The surface in question lies on an Lrp/AsnC family transcriptional regulator from Thermoprotei. It takes in a loop bearing proline and tryptophan, the end of a nearby strand and parts of the neighbouring helices, with acidic and basic side chains among them.

Target sequence: MEAVLLINCIPGKEDEISQKLRTLPWVKVVYLVYGTYDIVVVIDVPTRDDLRTLVTKHIRGINGILSTTTLLVYERYEGLSV

The binder is a 119-residue nanobody, whose three variable loops are CDR1, CDR2 and CDR3.

Starting sequence: QVQLQESGGGLVQAGGSLRLSCAASGSILRIRNAGWYRQAPGKLRELVAAISILGGTLYADSVKGRFTISRDNAKNTVYLQMNSLKAEDTAVYYCNASVREGRELDSYWGQGTQVTVSS

Modelled complex:
């Protein structure tokens, strides 16, 4: 089960938070981004309960995170460009 | 394909300890994420602990401070050290492990090992 997590954090905490996130189980990739959000995380978990546990009990507890928004992936297409 | 084999379950008195092992075989791919789950009779399977390839860990609140998940990457083996066991810990314990195959993480389940805690 794949999800995309959109994070806002205290300015200047992006790198510290990203280093913590990248060590967690089921975190595939962590993007530091410009714009409305500060960090984007791709997550792949075995079960729906694992997703809820990871986000609510482990990610949201990281100091400096102001908000999280979870997007459940229902379909993914790979690019065909060479 | 990857096969997971749990071992180390059994009967133990309350307050005792057990160490569960989950050995992966059938592939040279390294385990990326692993977790221990448990299911008691009449209950849903629940996450007990999980560990990443970088050593990051997660624990269920009910086992924090008593259980420790660890891994030995050279042996493709994941462990659960269970201390201060309680009757409530009685369950079948399952291992789950994932490997990256291309852009996907494929996960595999073990057959389960029974842990019974007597008072």
């Amino acid at each position: 089960m794949e999800a995309v997590l959109l994070i806002n954090c205290i300015p200047g905490k992006e790198d510290e938070i990203s280093q913590k996130l990248r060590t967690l189980p089921w975190v595939k990739v962590v993007y530091l981004v410009y714009g409305t959000y500060d960090i984007v995380v791709v997550i792949d978990v075995p079960t729906r309960d694992d997703l809820r546990t990871l986000v609510t009990k482990h990610i949201r507890g990281i100091n400096g995170i102001l908000s999280t928004t979870t997007l459940l992936v229902y379909e993914r297409y790979e690019g065909l460009s060479v | 394909q990857v096969q997971l084999q749990e071992s180390g379950g059994g009967l133990v008195q309350a307050g005792g300890s057990l160490r569960l092992s989950c050995a992966a075989s059938g592939s040279i791919l390294r385990i990326r994420n692993a977790g221990w789950y448990r299911q008691a009779p009449g209950k849903l399977r629940e996450l007990v602990a999980a560990i990443s390839i970088l050593g990051g860990t997660l624990y269920a609140d009910s086992v924090k401070g008593r259980f420790t998940i660890s891994r030995d990457n050279a042996k493709n083996t994941v462990y659960l050290q269970m201390n201060s066991l309680k009757a409530e810990d009685t369950a079948v314990y399952y291992c789950n492990a994932s490997v990256r195959e291309g852009r996907e993480l494929d996960s595999y389940w073990g057959q389960g090992t029974q842990v019974t805690v007597s008072s």

All structures and binding effects here are computed, not measured. Residues are numbered sequentially along each chain, rather than by an antibody scheme. Every change is made to the nanobody, and each trial builds on the current lead, the best design so far.

## Trial 1: All three loops

What happens with proline in place of Asn33, isoleucine in place of Leu58 and methionine in place of Ser98?

Prediction: The variant scores far above the starting design and becomes the current lead. The start has no reliable placement on the target. Now Pro33 rests against the target's Trp26, Ile58 against its Pro25, Trp26 and His58, and Met98 against its Asp44 and Pro46. Covering these rings with nonpolar side chains plausibly anchors the nanobody, though the three changes share the credit.

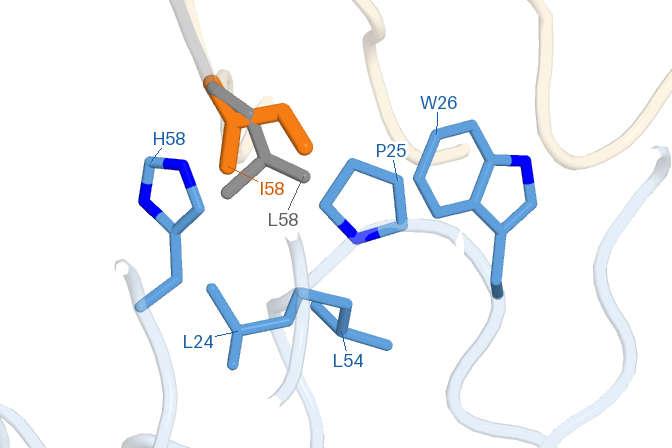
Isoleucine (new, orange) in place of Leu58 (old, gray), with target residues including Pro25, Trp26 and His58 in blue. Each close-up shows one of several predicted models, with close polar atoms joined by dashes; only those that persist from model to model count as bonds in the text.

## Trial 2: Positions 56, 100 and 103

What comes of valine in place of Gly56, tyrosine in place of Arg100 and serine in place of Arg103?

Prediction: Predicted affinity is higher, and all three changes carry forward. Gly56 only grazes the target's Thr23 and Pro25, whereas Val56 settles against Thr23, as the binder's Leu54 now does too. Tyr100 brushes the target's Lys28, where arginine had no lasting contact. Ser103 trades a salt bridge to the target's Glu78 for a hydrogen bond. Better coverage of Thr23 may explain the gain.

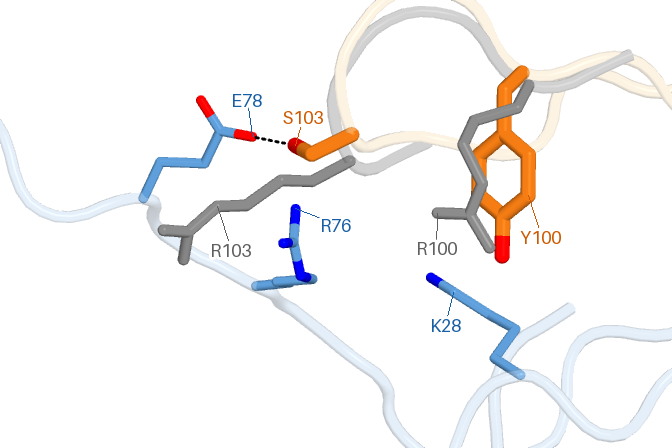
Serine in place of Arg103 and tyrosine in place of Arg100, with target Lys28, Arg76 and Glu78.

## Trial 3: Positions 52, 100 and 105

How does the design fare with threonine in place of Ser52, phenylalanine in place of Tyr100 and isoleucine in place of Leu105?

Prediction: It is far less likely to bind, by the model, and the current lead stays. No dependable complex emerges. In the lead, Ser52 hydrogen-bonds to the backbone of the target's Thr23 and fits against Pro25, while Leu105 lies on the target's Lys28 and Asp44. Threonine and isoleucine both branch close to the backbone, which could crowd either site.

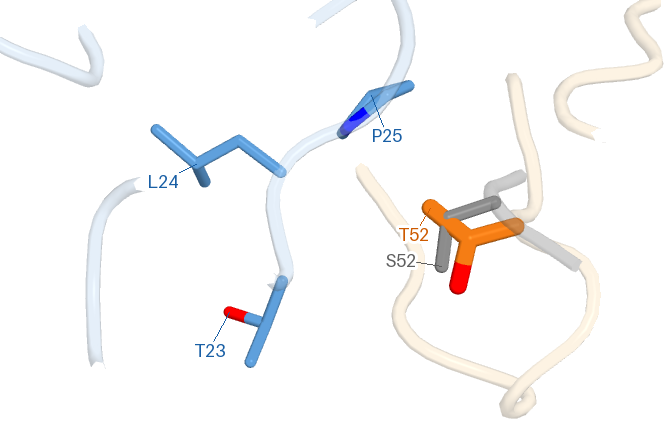
Threonine in place of Ser52, with target Thr23, Leu24 and Pro25.

## Trial 4: Along CDR2

What about phenylalanine in place of Ala50, asparagine in place of Ser52 and valine in place of Ile58?

Prediction: This set greatly underperforms in silico and is dropped. Its position on the target becomes uncertain. The lead's little Ala50 sits directly on the target's Pro25 and Trp26, probably leaving no room for a phenyl ring. Asparagine may also disturb Ser52's hydrogen bond, and valine has less reach toward the target's Trp26 and His58.

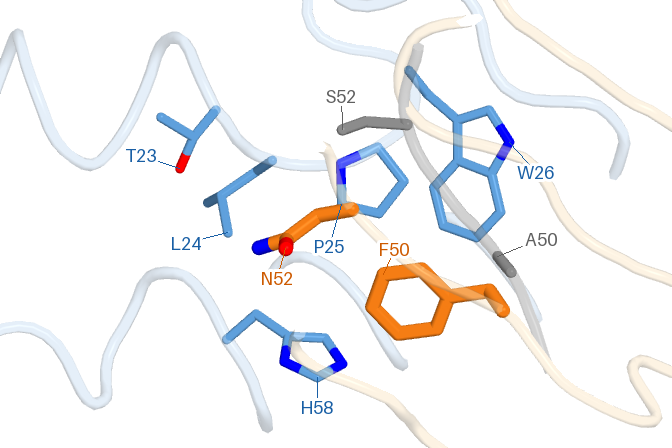
Phenylalanine in place of Ala50 and asparagine in place of Ser52, with target Thr23, Pro25 and Trp26.

## Trial 5: Positions 57, 104 and 106

What follows from alanine in place of Thr57, arginine in place of Glu104 and asparagine in place of Asp106?

Prediction: The variant outperforms the current lead in silico and replaces it. The contacts do not explain why. Positions 57 and 106 have no stable target contact before or after. Arg104 removes a possible repulsion from the target's Glu78, but gives up a salt bridge to its Arg76 and puts a positive charge beside that arginine.

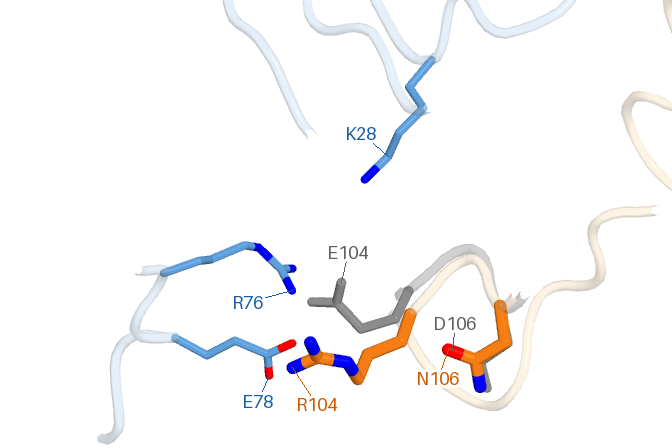
Arginine in place of Glu104 and asparagine in place of Asp106, with target Lys28, Arg76 and Glu78.

## Trial 6: Positions 52, 104 and 107

What is the effect of aspartate in place of Ser52, tryptophan in place of Arg104 and arginine in place of Ser107?

Prediction: Predicted affinity is much lower, so the lead holds. The variant finds no convincing fit. Charged aspartate cannot donate a hydrogen bond as serine can, which may break the link to the backbone of the target's Thr23. The other changes add bulk near the target's Arg76 and Pro46 and could contribute.

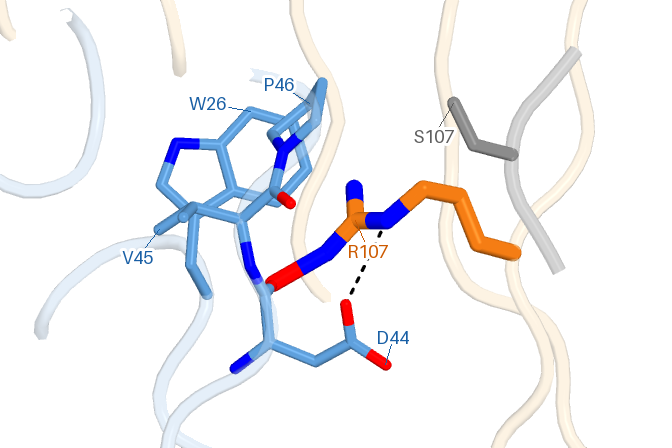
Arginine in place of Ser107, with target Trp26, Asp44, Val45 and Pro46.

## Trial 7: Positions 28, 98 and 99

What happens with glycine in place of Ile28, serine in place of Met98 and isoleucine in place of Val99?

Prediction: The design scores below the current lead and is set aside. Met98 stretches across the target's Asp44, Val45 and Pro46, and short, polar serine keeps none of those contacts. Positions 28 and 99 make no consistent contact in either version, so the missing methionine is the likeliest cause.

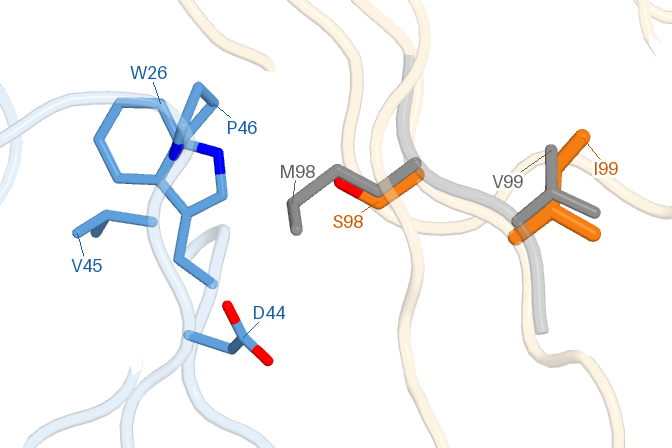
Serine in place of Met98 and isoleucine in place of Val99, with target Asp44, Val45 and Pro46.

## Trial 8: Positions 58, 59 and 104

How about aspartate in place of Ile58, phenylalanine in place of Tyr59 and alanine in place of Arg104?

Prediction: By the model, this nanobody is much less likely to bind, and it is not kept. It has no well-defined binding position. Ile58 covers the target's Pro25, Trp26 and His58, and burying a carboxylate among those rings would probably be costly. Tyr59 only skims that histidine, making it a less obvious suspect.

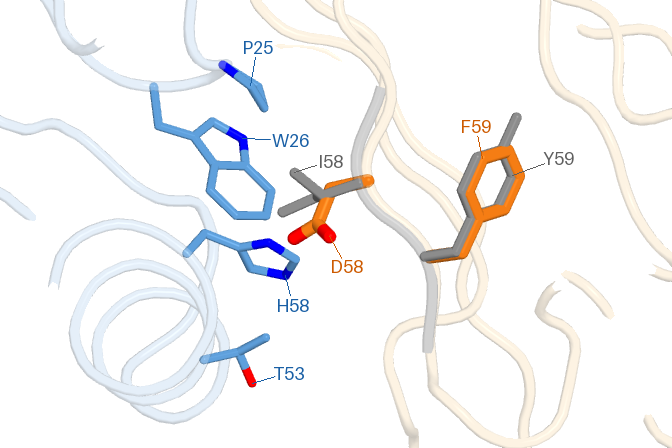
Aspartate in place of Ile58 and phenylalanine in place of Tyr59, laid onto the earlier design's pose, with target Pro25, Trp26 and His58.

## Trial 9: Positions 56, 59 and 107

What comes of isoleucine in place of Val56, asparagine in place of Tyr59 and proline in place of Ser107?

Prediction: The combination underperforms in silico, leaving the lead unchanged. Ile56 meets the target's Thr23 just as valine does, while Asn59 and Pro107 give up light touches on the target's His58 and Pro46. Those small losses, or proline's restriction of the CDR3 backbone, may be responsible.

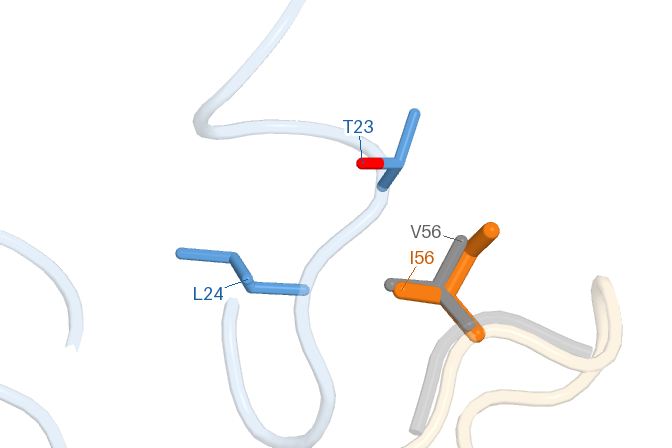
Isoleucine in place of Val56, with target Thr23 and Leu24.

## Trial 10: Along CDR3

What results from glutamine in place of Asn96, phenylalanine in place of Tyr100 and glycine in place of Ser103?

Prediction: Predicted affinity is lower, and the changes are discarded. Gln96 still leans on the target's Pro46, but Phe100 no longer brushes its Lys28, and Gly103 has no hydroxyl to offer its Glu78. The binder's Trp109 also loses contact with the target's Thr47. Several modest losses may be adding up.

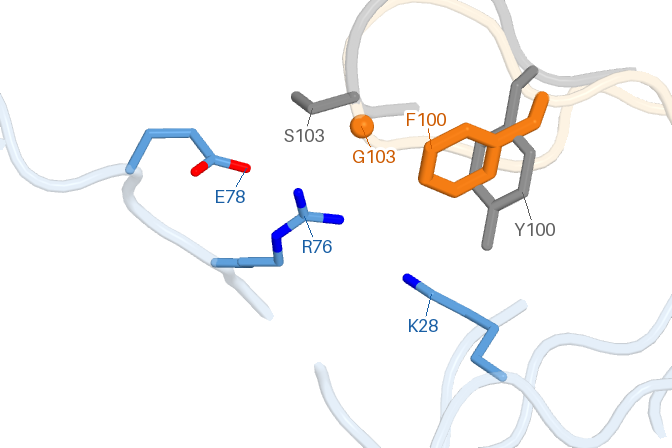
Glycine in place of Ser103 and phenylalanine in place of Tyr100, with target Lys28, Arg76 and Glu78.

## Trial 11: Positions 58, 98 and 104

How does the design fare with phenylalanine in place of Ile58, serine in place of Met98 and aspartate in place of Arg104?

Prediction: It scores far below the current lead, which stands. Phe58 adds contacts with the target's Leu24 and Leu54, and Asp104 forms a salt bridge with the target's Arg76, albeit near its like-charged Glu78. Meanwhile Met98's contacts vanish, Ala50 leaves the target's Pro25, and Trp109 leaves its Pro46. The new contacts seem to come with a poorer fit on both prolines.

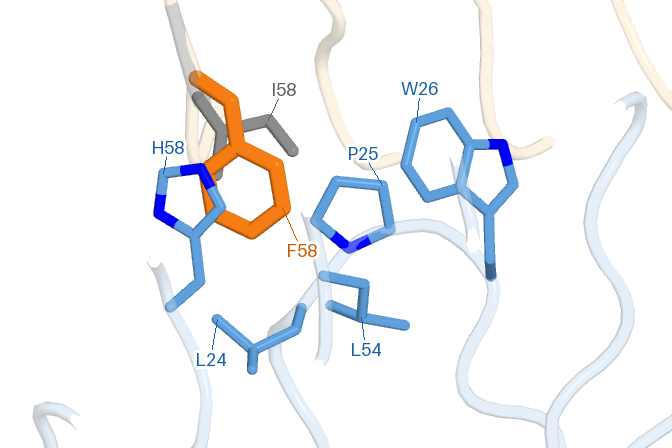
Phenylalanine in place of Ile58, with target Leu24, Pro25, Trp26, Leu54 and His58.

## Trial 12: Positions 52, 58 and 103

What about leucine in place of Ser52, glutamine in place of Ile58 and methionine in place of Ser103?

Prediction: The model rates this variant far less likely to bind, and it goes no further. It cannot be placed reliably. Neither leucine nor methionine can reproduce the serines' hydrogen bonds to the target's Thr23 and Glu78, and glutamine brings a polar amide to the rings that Ile58 covers. Any of these could matter.

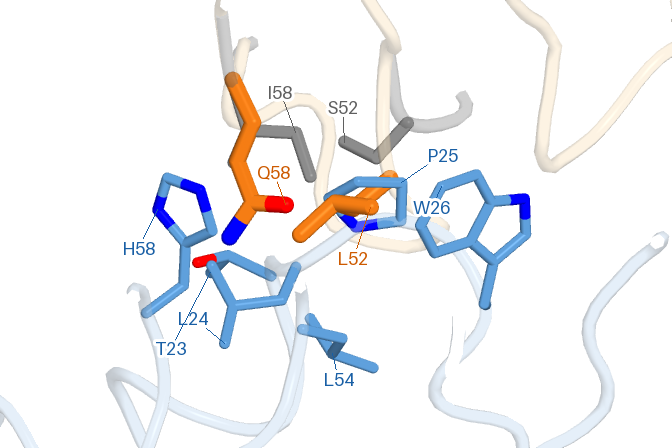
Leucine in place of Ser52 and glutamine in place of Ile58, laid onto the earlier design's pose, with target Thr23, Pro25, Trp26 and His58.

## Trial 13: Positions 28, 33 and 98

What follows from glycine in place of Ile28, asparagine in place of Pro33 and serine in place of Met98?

Prediction: Predicted affinity is far lower, and the lead remains. Asn33 keeps proline's contacts with the target's Pro25 and Trp26 and adds a hydrogen bond to the Trp26 backbone. However, Met98's packing disappears, Ser103 releases the target's Glu78, and Leu105 leaves its Lys28. Trial 7 shares the changes at 28 and 98 with a smaller drop, hinting that Pro33 helps, though the variants also differ at 99.

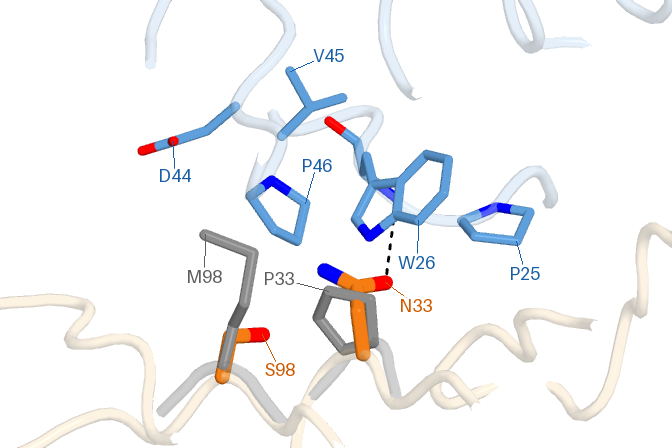
Asparagine in place of Pro33 and serine in place of Met98, with target Pro25, Trp26, Asp44 and Pro46.

## Trial 14: Positions 51, 52 and 96

What is the effect of valine in place of Ile51, tyrosine in place of Ser52 and histidine in place of Asn96?

Prediction: The variant underperforms by a wide margin in silico and is dropped. No clear binding arrangement survives. In the lead, Ile51 merely grazes the target's Pro25, and Asn96 rests on its Pro46. Tyrosine is probably too large for serine's spot beside the target's Thr23, although His96 could also interfere.

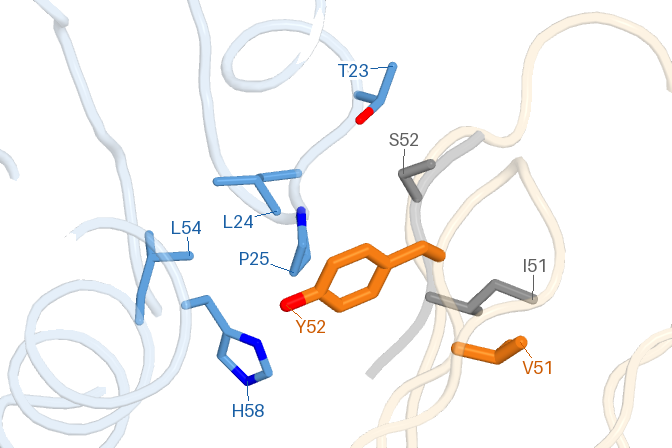
Tyrosine in place of Ser52 and valine in place of Ile51, with target Thr23, Leu24 and Pro25.

## Trial 15: Positions 50, 51 and 107

What happens with tryptophan in place of Ala50, glutamine in place of Ile51 and leucine in place of Ser107?

Prediction: This design scores far below the current lead and is not adopted. Its placement is unresolved. Ile51 and Ser107 touch the target only lightly, so suspicion falls on position 50. Like phenylalanine earlier, tryptophan would probably collide with the target's Pro25 and Trp26.

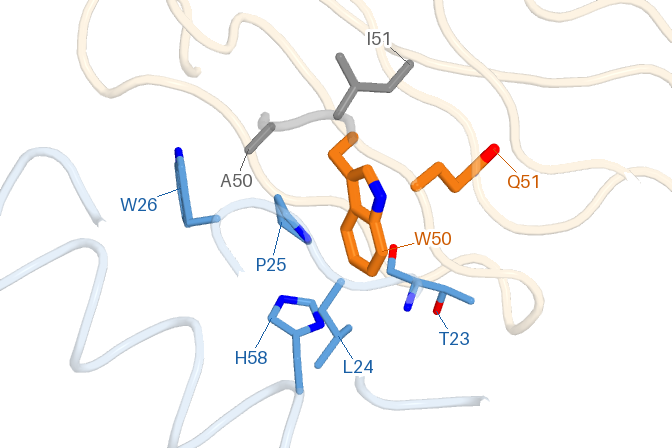
Tryptophan in place of Ala50 and glutamine in place of Ile51, with target Pro25, Trp26 and His58.

## Trial 16: Positions 51, 56 and 107

How about leucine in place of Ile51, glutamate in place of Val56 and alanine in place of Ser107?

Prediction: Binding is much less likely, by the model, so the lead is retained. Leu51 still grazes the target's Pro25, Glu56 reaches its Thr23 and Leu24, and Ala107 loses a faint contact with its Pro46. Ser103 even gains a hydrogen bond to the target's Arg76. These contacts hardly explain the drop, though partly burying glutamate's charge might.

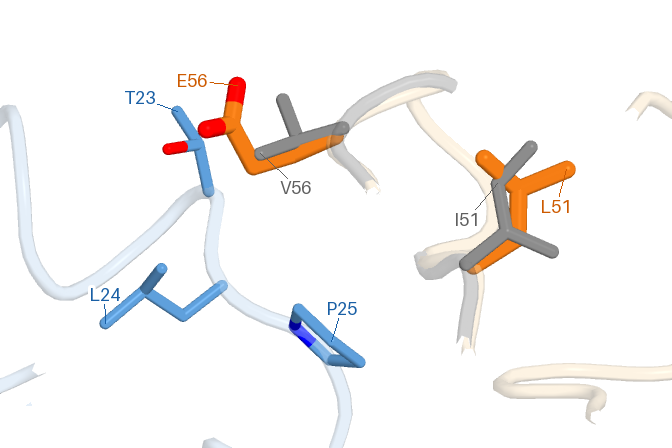
Glutamate in place of Val56 and leucine in place of Ile51, with target Thr23, Leu24 and Pro25.

## Trial 17: Positions 51, 105 and 107

What comes of leucine in place of Ile51, valine in place of Leu105 and glycine in place of Ser107?

Prediction: The trio heavily underperforms in silico and is set aside. No trustworthy complex forms. Valine may be too short to match Leu105's contacts with the target's Lys28 and Asp44, and glycine may loosen CDR3. Leu51, shared with the previous trial, could also alter how CDR2 sits.

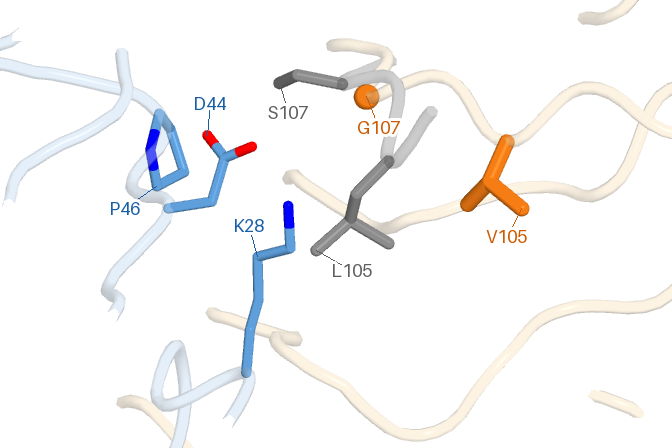
Valine in place of Leu105 and glycine in place of Ser107, laid onto the earlier design's pose, with target Lys28, Asp44 and Pro46.

## Trial 18: Positions 33, 58 and 98

What results from aspartate in place of Pro33, leucine in place of Ile58 and serine in place of Met98?

Prediction: The variant scores below the current lead and is not kept. Asp33 stays on the target's Pro25 and Trp26 and hydrogen-bonds to the Trp26 backbone, while the binder's Arg32 gains a bond to the backbone of the target's Val27. But Leu58 misses Trp26, and CDR3 loses Met98's packing along with links to the target's Glu78 and Lys28. The new bonds apparently fall short of compensating.

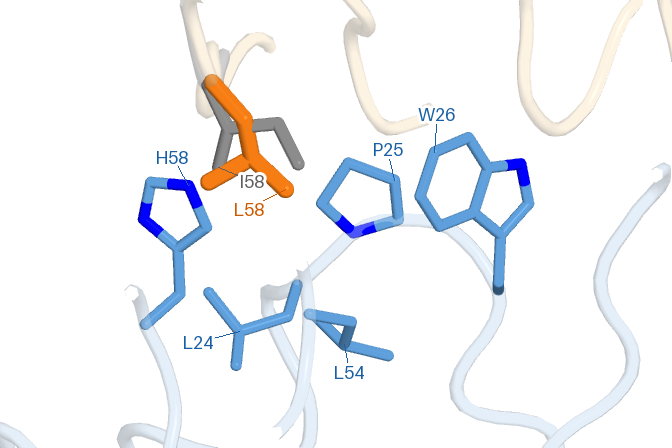
Leucine in place of Ile58, with target Pro25, Trp26 and His58.

## Trial 19: Positions 33, 52 and 104

How does the design fare with tryptophan in place of Pro33, leucine in place of Ser52 and aspartate in place of Arg104?

Prediction: Its predicted affinity is much lower, and the lead stays. The nanobody has no settled position. Pro33 and Ser52 both fit against the target's Pro25, so larger replacements probably crowd that loop, and leucine forfeits serine's hydrogen bond. Any effect of reversing the charge near the target's Arg76 cannot be separated out.

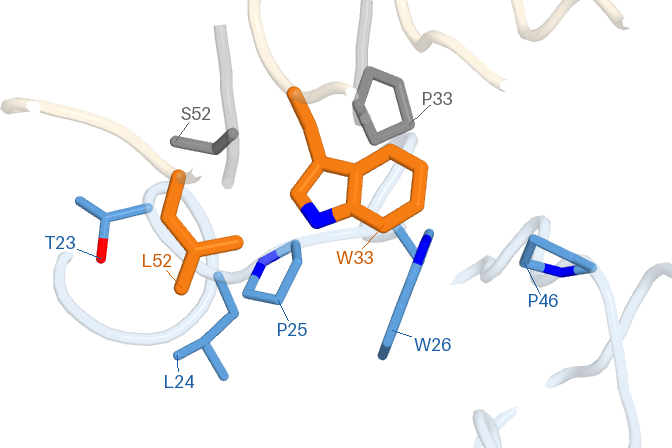
Tryptophan in place of Pro33 and leucine in place of Ser52, with target Thr23, Pro25 and Trp26.

## The resulting design

The best design overall comes from trial 5. It carries the changes of trials 1, 2 and 5, scores far above the start and has a confidently predicted interface.

Final sequence: QVQLQESGGGLVQAGGSLRLSCAASGSILRIRPAGWYRQAPGKLRELVAAISILGVAIYADSVKGRFTISRDNAKNTVYLQMNSLKAEDTAVYYCNAMVYEGSRLNSYWGQGTQVTVSS

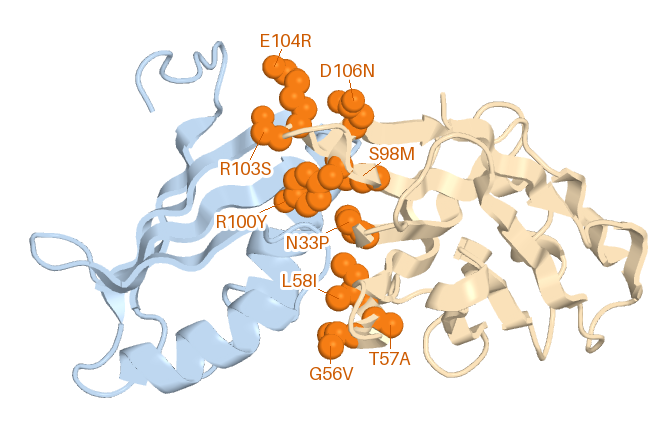
The whole final complex, with the target pale blue, the binder pale orange and side chains that differ from the start as orange spheres.

## What this target wants

The predictions favor a close, mostly nonpolar fit around the target's Pro25 and Trp26. On the binder, that means compact Pro33, tiny Ala50 and branched Ile58, with Leu54 and Val56 covering the target's Thr23. Ser52 supplies a small hydrogen-bonding group for the Thr23 backbone, and every variant that replaces it loses a reliable fit.

The target's Asp44 to Thr47 form a second patch. Here the predictions favor the binder's long, flexible Met98, alongside Asn96, Leu105 and Trp109. From the framework, Leu47 rests on the target's Trp26, Tyr37 hydrogen-bonds to its Asp50, and Asp61 forms a salt bridge with its Lys57. In CDR3, Ser103 offers a hydroxyl to the target's Glu78.

Because changes come in groups, each preference is an inference. With that caution, the predictions favor avoiding bulk at binder positions 50 and 52, negative charge at 56 and 58, and shorter side chains at 98 and 105. They also favor keeping both patches covered over gaining an extra salt bridge or hydrogen bond.